The target is a carrier domain-containing protein from Lactobacillales.

Target sequence: MNIEKLLSGLVEEKVINDIIGNIEQFEYVPIKNLGVDSLALMELVLRIEEQAGIEIDFDEFEVDSVSTLNKISHFFNQSEELK

Starting nanobody, numbered sequentially like the target: QVQLVESGGGLVQAGGSLRLSCAASGRTDSIDIMGWFRQAPGKEREIVGAINFSLAVRYYADSVRGRVTISRDYAQNTVYLQMNSLKPEDTAVYYCAAGGPVGVFGMRREDKYDYWGQGTQVTVSS

Every structure and every effect on binding reported here comes from computation, not from experiment.

Phe105Tyr changes a binder CDR3 residue that rests on target Phe76 and shares a backbone hydrogen bond with it. Computed against the starting design, the mutation is positive for binding. Tyr105 keeps both interactions and also reaches target Asn77, probably because it preserves the ring while adding a polar tip. This variant becomes the template, the design on which further mutations are made.

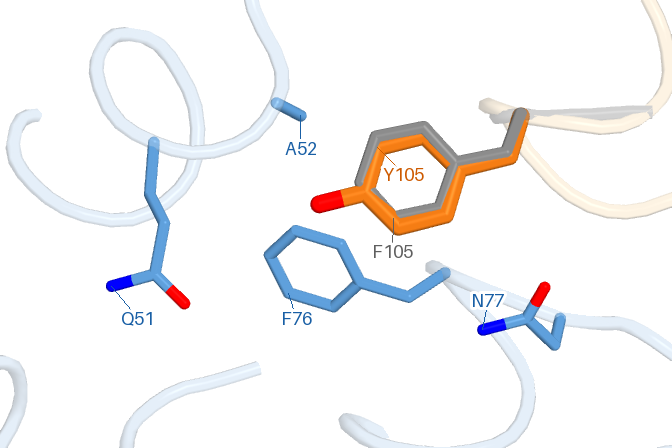
Phe105Tyr near target Gln51, Ala52, Phe76 and Asn77, with the old side chain gray, the new one orange and target residues blue. These views use one predicted model apiece and draw its polar contacts as dashes; the description keeps to bonds found in a majority of the models.

In Val102Thr/Arg108Pro, the valine grazes target Gln78 and the arginine hydrogen-bonds to the backbone of target Ala52. The variant is predicted to underperform the template badly, and no reliable binding pose emerges. Proline cannot make that bond and may distort CDR3, though the threonine could also be responsible.

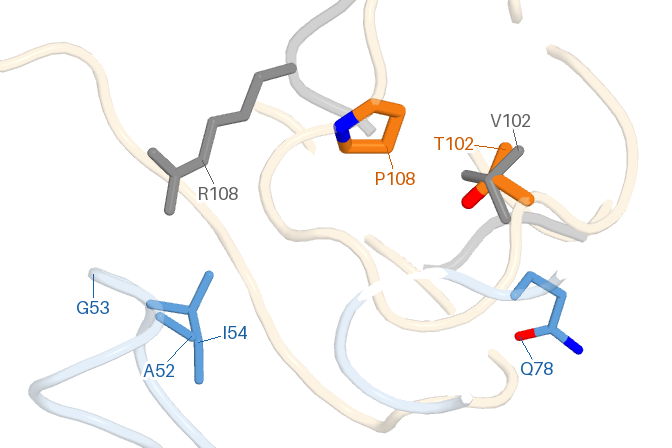
Val102Thr/Arg108Pro laid onto the template's pose, near target Ala52, Gly53, Ile54 and Gln78.

Leu55Tyr/Arg109Val replaces a CDR2 leucine lying against target Phe75 and a CDR3 arginine with no consistent partner. The model suggests higher affinity than before, and both mutations enter the template. The binder repositions, with Tyr55 spanning target His74, Phe75 and Gln78, and Val109 brushing target Lys83. A broad ring plausibly suits this partly aromatic patch, but the two effects cannot be separated.

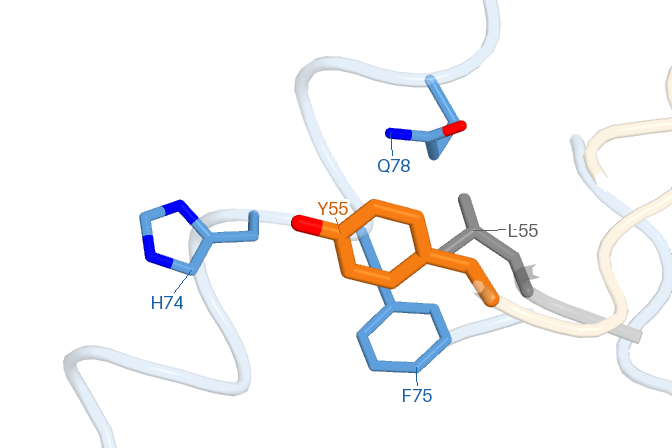
Leu55Tyr beside target His74, Phe75 and Gln78.

Arg58Tyr/Val104His alters an arginine that forms salt bridges with target Glu55 and Asp57, and a valine just reaching target Glu81. Predicted affinity is far lower than the template's, and the complex cannot be placed with confidence. Removing a positive charge from an acidic patch is a likely cost, and histidine may fit poorly too.

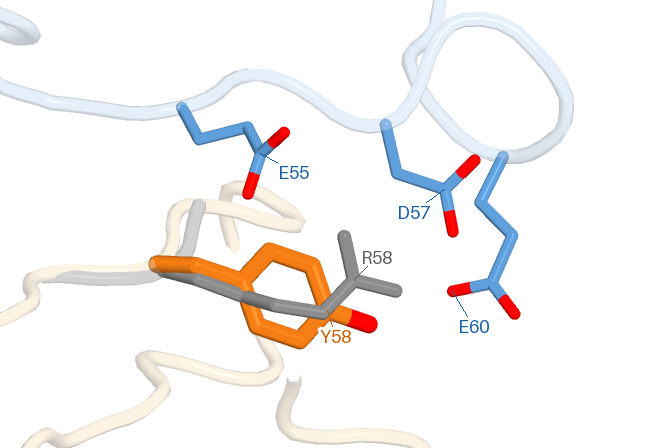
Arg58Tyr beside target Glu55, Asp57 and Glu60.

Tyr59Gln removes a CDR2 ring that sits against target Ser79 and Lys83. The model expects binding to fall sharply. The new glutamine meets target Ile54 instead, and the shifted binder loses contacts with target Leu82 and Lys83. The tyrosine seems to support this orientation in a way that a flexible amide cannot.

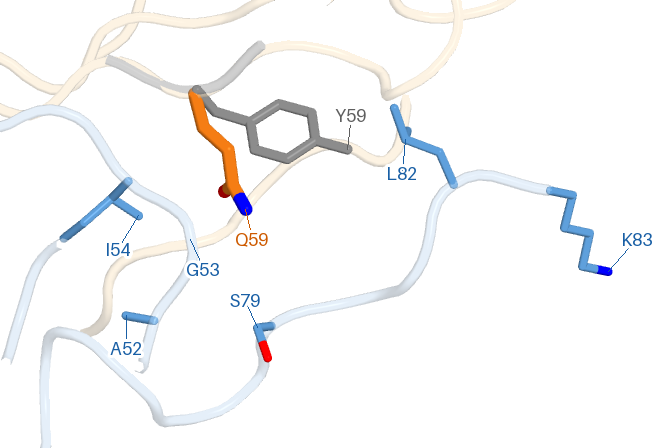
Tyr59Gln with target Ala52, Gly53, Ile54, Ser79, Leu82 and Lys83.

Ala50Tyr/Gly103Ala enlarges two small residues, the alanine touching target Leu82 and the glycine skimming target Glu81. In short, the prediction is much worse. No dependable pose is found, perhaps because tyrosine crowds the interface or because CDR3 needs the flexibility of glycine.

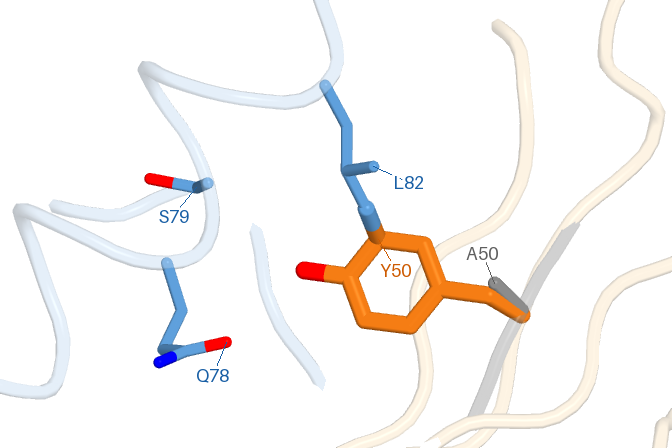
Ala50Tyr near target Gln78, Ser79 and Leu82.

In Arg108Met/Lys112Phe, the arginine currently has no steady partner, while the lysine hydrogen-bonds to the backbones of target Glu80, Glu81 and Lys83. Computed against the template, the pair is positive for binding and is carried forward. Met108 lightly touches target Ala52 and Ile54, and Phe112 lies on target Gln78. The pose changes, giving up contacts with target Leu82 and Lys83 while binder Val57 and Tyr59 regain target Ile56 and Ile54, respectively. This nonpolar packing may outweigh the lost bonds.

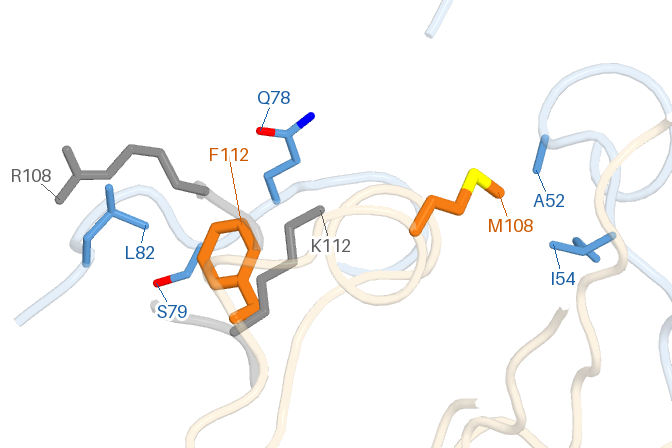
Arg108Met/Lys112Phe with the earlier binder laid onto the new pose, near target Ala52, Ile54, Gln78, Ser79 and Leu82.

Tyr55Met/Tyr59Phe changes two tyrosines, the first against target Ser65 and Phe75, the second against target Ile54. The variant is predicted to fall well short of the template. Met55 contacts target His74, Phe75 and Leu82, while Phe59 only grazes target Gly53. The binder moves, and its Val104 loses a backbone hydrogen bond to target Phe75, suggesting that one or both tyrosines help hold the alignment.

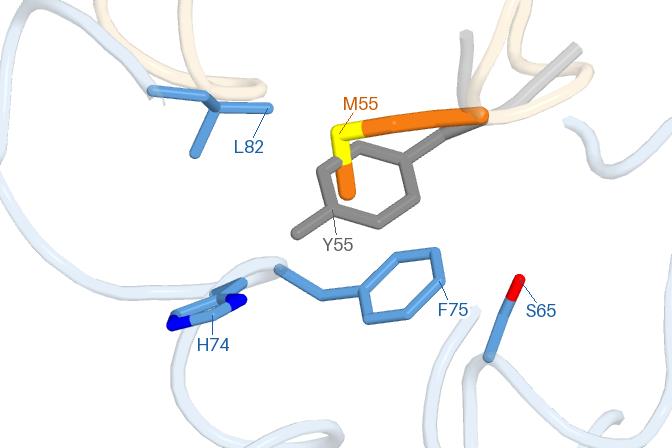
Tyr55Met with target Ser65, His74, Phe75 and Leu82.

Phe53Gly strips a CDR2 side chain that makes no lasting contact with the target. The model suggests that this lowers affinity. Glycine makes none either, so the contacts offer no explanation, though the loop may become too flexible.

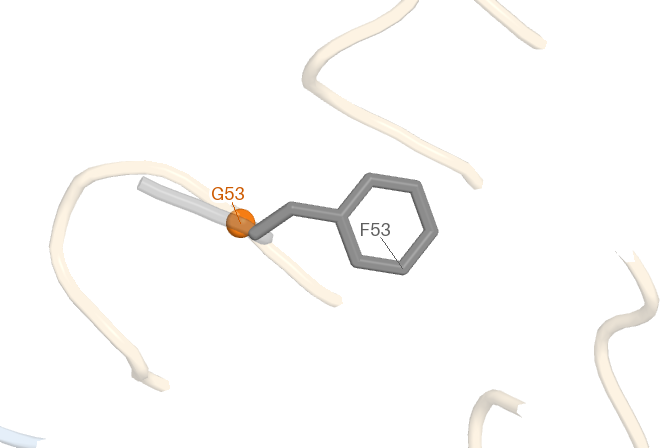
Phe53Gly, with no target residue close enough to draw.

Tyr55Phe/Met107Ile takes the hydroxyl from the ring on target Ser65 and Phe75, and replaces a methionine at the edge of target Ile54. Affinity appears far lower in the prediction, which yields no trustworthy pose. The hydroxyl may matter, or branched isoleucine may disturb CDR3.

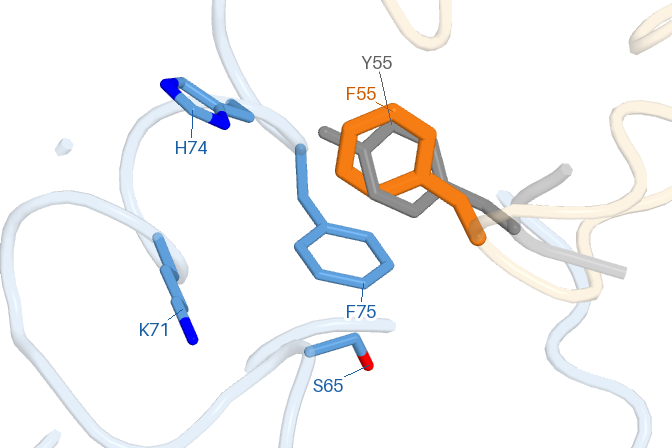
Tyr55Phe near target Ser65, Lys71, His74 and Phe75.

Tyr55Leu/Arg58Val replaces that same tyrosine along with the arginine that pairs with target Asp57 and the backbone of target Glu55. The model expects a steep drop in binding. Leu55 keeps target Phe75 but misses Ser65, and Val58 keeps the backbone bond but cannot form the salt bridge. Binder Tyr105 also lets go of target Gln51 and Ala52. Any of these losses could contribute.

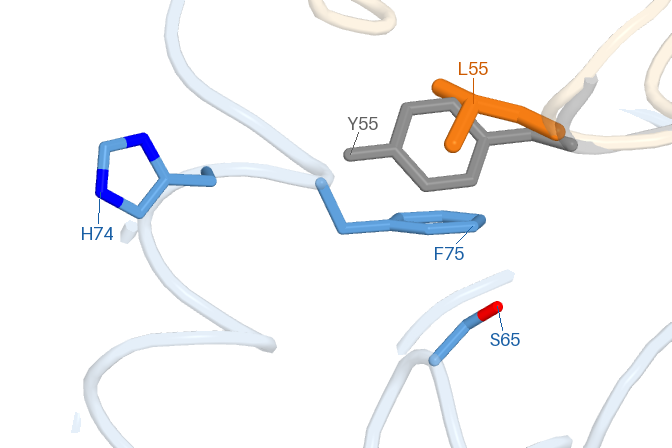
Tyr55Leu beside target Ser65, His74 and Phe75.

In Val102Thr/Tyr105Phe, the valine brushes target Asn77 and Ser79. The tyrosine now lies on target Ala52 and Phe76, hydrogen-bonding to the backbones of target Gln51 and Phe76. The computed verdict is much worse. Thr102 has no stable contact, and Phe105 touches target Phe76 and Asn77 but loses both bonds. This agrees with the earlier gain from tyrosine, although the threonine may share the blame.

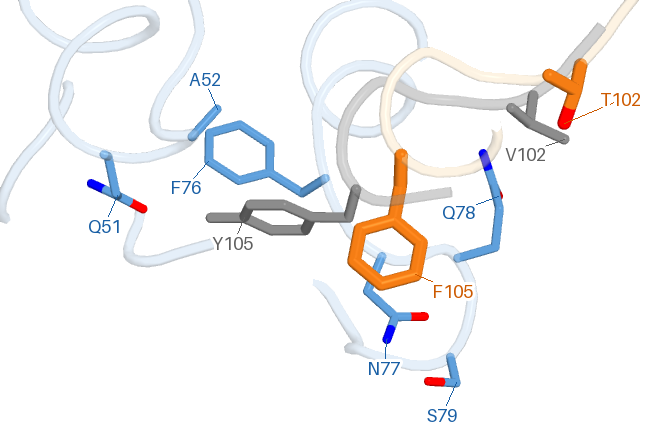
Val102Thr/Tyr105Phe with target Gln51, Ala52, Phe76, Asn77, Gln78 and Ser79.

Val57Ala/Phe112Gln changes a valine nestled against target Ile54, Ile56 and Phe75, and the phenylalanine on target Gln78. Relative to the template, the computed effect on binding is positive, and both mutations are kept. Ala57 only skims target Ile54, Glu55 and Ile56, while Gln112 rests on target Lys83. Binder Val104 takes over from Tyr59 in packing against target Ile54. The smaller alanine may make room for this, or glutamine may better suit the polar end of the target.

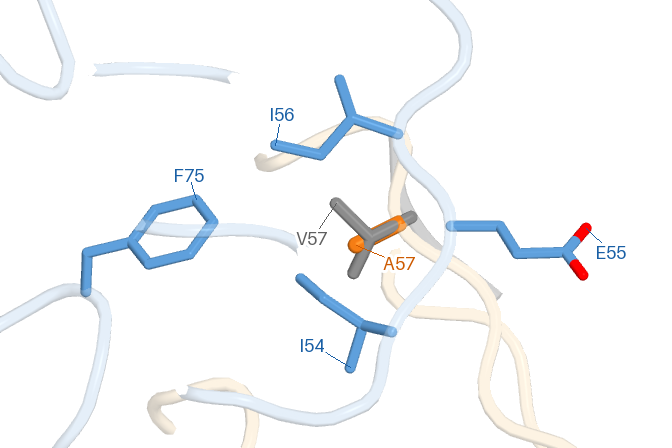
Val57Ala beside target Ile54, Glu55, Ile56 and Phe75.

Tyr113Phe/Asp114Ser alters a tyrosine with no regular partner and an aspartate just touching target Lys83. The variant is predicted to perform far below the template. Neither new residue holds a contact, and binder Val104 and Tyr105 lose their hydrogen bonds to the backbones of target Phe75 and Gln51, respectively. The base of CDR3 may therefore help position its tip.

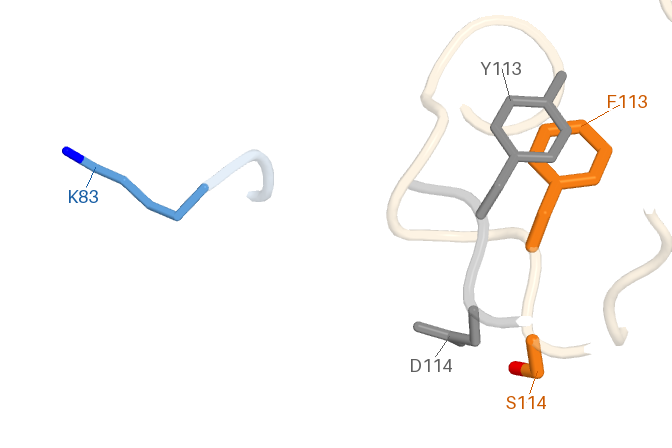
Tyr113Phe/Asp114Ser near target Lys83.

Tyr59Phe/Gly99Thr changes a tyrosine now only grazing target Gly53 and Ile54, and a glycine with no steady contact. The model suggests weaker affinity than before. Both positions keep the same contacts, and the binder even gains a salt bridge from its Arg65 to target Glu55 and a backbone bond from its Val104 to target Phe76. The contacts do not account for the decline.

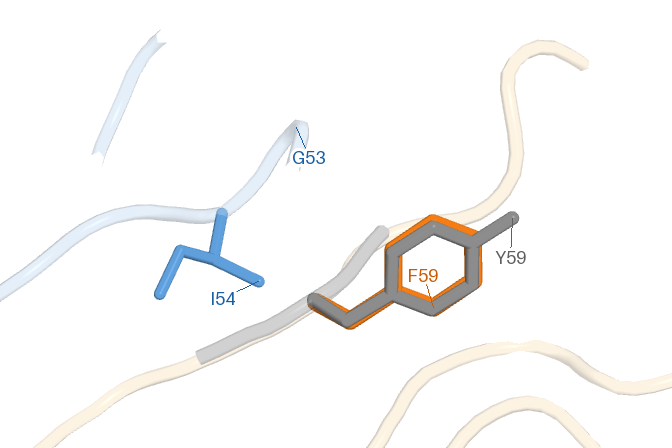
Tyr59Phe beside target Gly53 and Ile54.

Ala56Val enlarges a CDR2 residue that touches target Glu60 and shares a backbone hydrogen bond with target Asp57. Predicted affinity is lower than the template's. Valine keeps both interactions and adds packing on target Asp57, but a branched, nonpolar group may sit poorly beside two carboxylates.

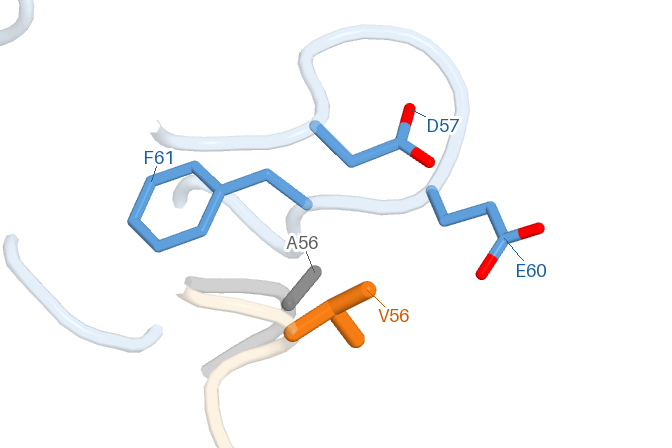
Ala56Val beside target Asp57, Glu60 and Phe61.

The best design carries Leu55Tyr/Val57Ala/Phe105Tyr/Arg108Met/Arg109Val/Lys112Gln. It is predicted to bind far better than the starting nanobody, with a confidently modelled interface.

Final sequence: QVQLVESGGGLVQAGGSLRLSCAASGRTDSIDIMGWFRQAPGKEREIVGAINFSYAARYYADSVRGRVTISRDYAQNTVYLQMNSLKPEDTAVYYCAAGGPVGVYGMMVEDQYDYWGQGTQVTVSS

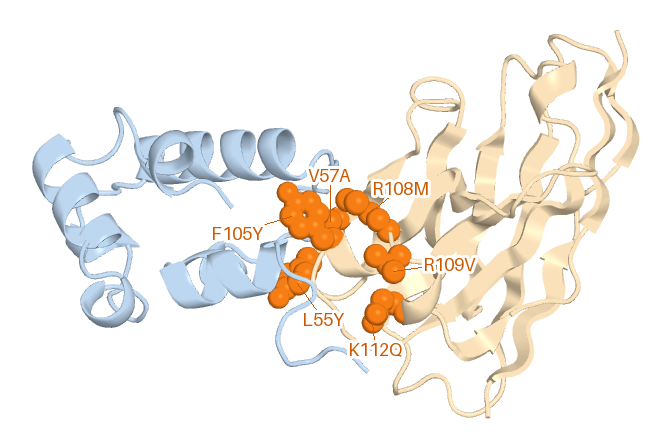
The final complex, with the target pale blue, the binder pale orange and side chains that differ from the start as orange spheres.

The predictions favor a binder that pairs its backbone with two stretches of this target. In CDR2, Ala56 and Arg58 bond to target Asp57 and Glu55, respectively. In CDR3, Gly103, Val104 and Tyr105 bond to target Asn77, Phe75 and Phe76, in that order. The acidic stretch appears to want a small residue at binder position 56 and a positive one at 58, supported by framework Tyr60 on target Glu55 and framework Tyr74 hydrogen-bonded to target Glu60.

The nonpolar patch of target Ile54, Phe75 and Phe76 is served by a compact hydrophobic side chain at binder position 104 and tyrosines at 55 and 105, which also reach target Ser65 and the Gln51 backbone. Of the retained mutations, only Phe105Tyr shows its benefit alone. Ala57, Met108, Val109 and Gln112 all arrive in pairs.

The predictions disfavor valine at binder position 56, glutamine at 59 and glycine at 53. With less certainty, because the mutations are paired, they also argue against replacing Tyr55 or Arg58, putting threonine at 102 or proline at 108, enlarging Ala50, Gly99 or Gly103, and altering Tyr113 and Asp114.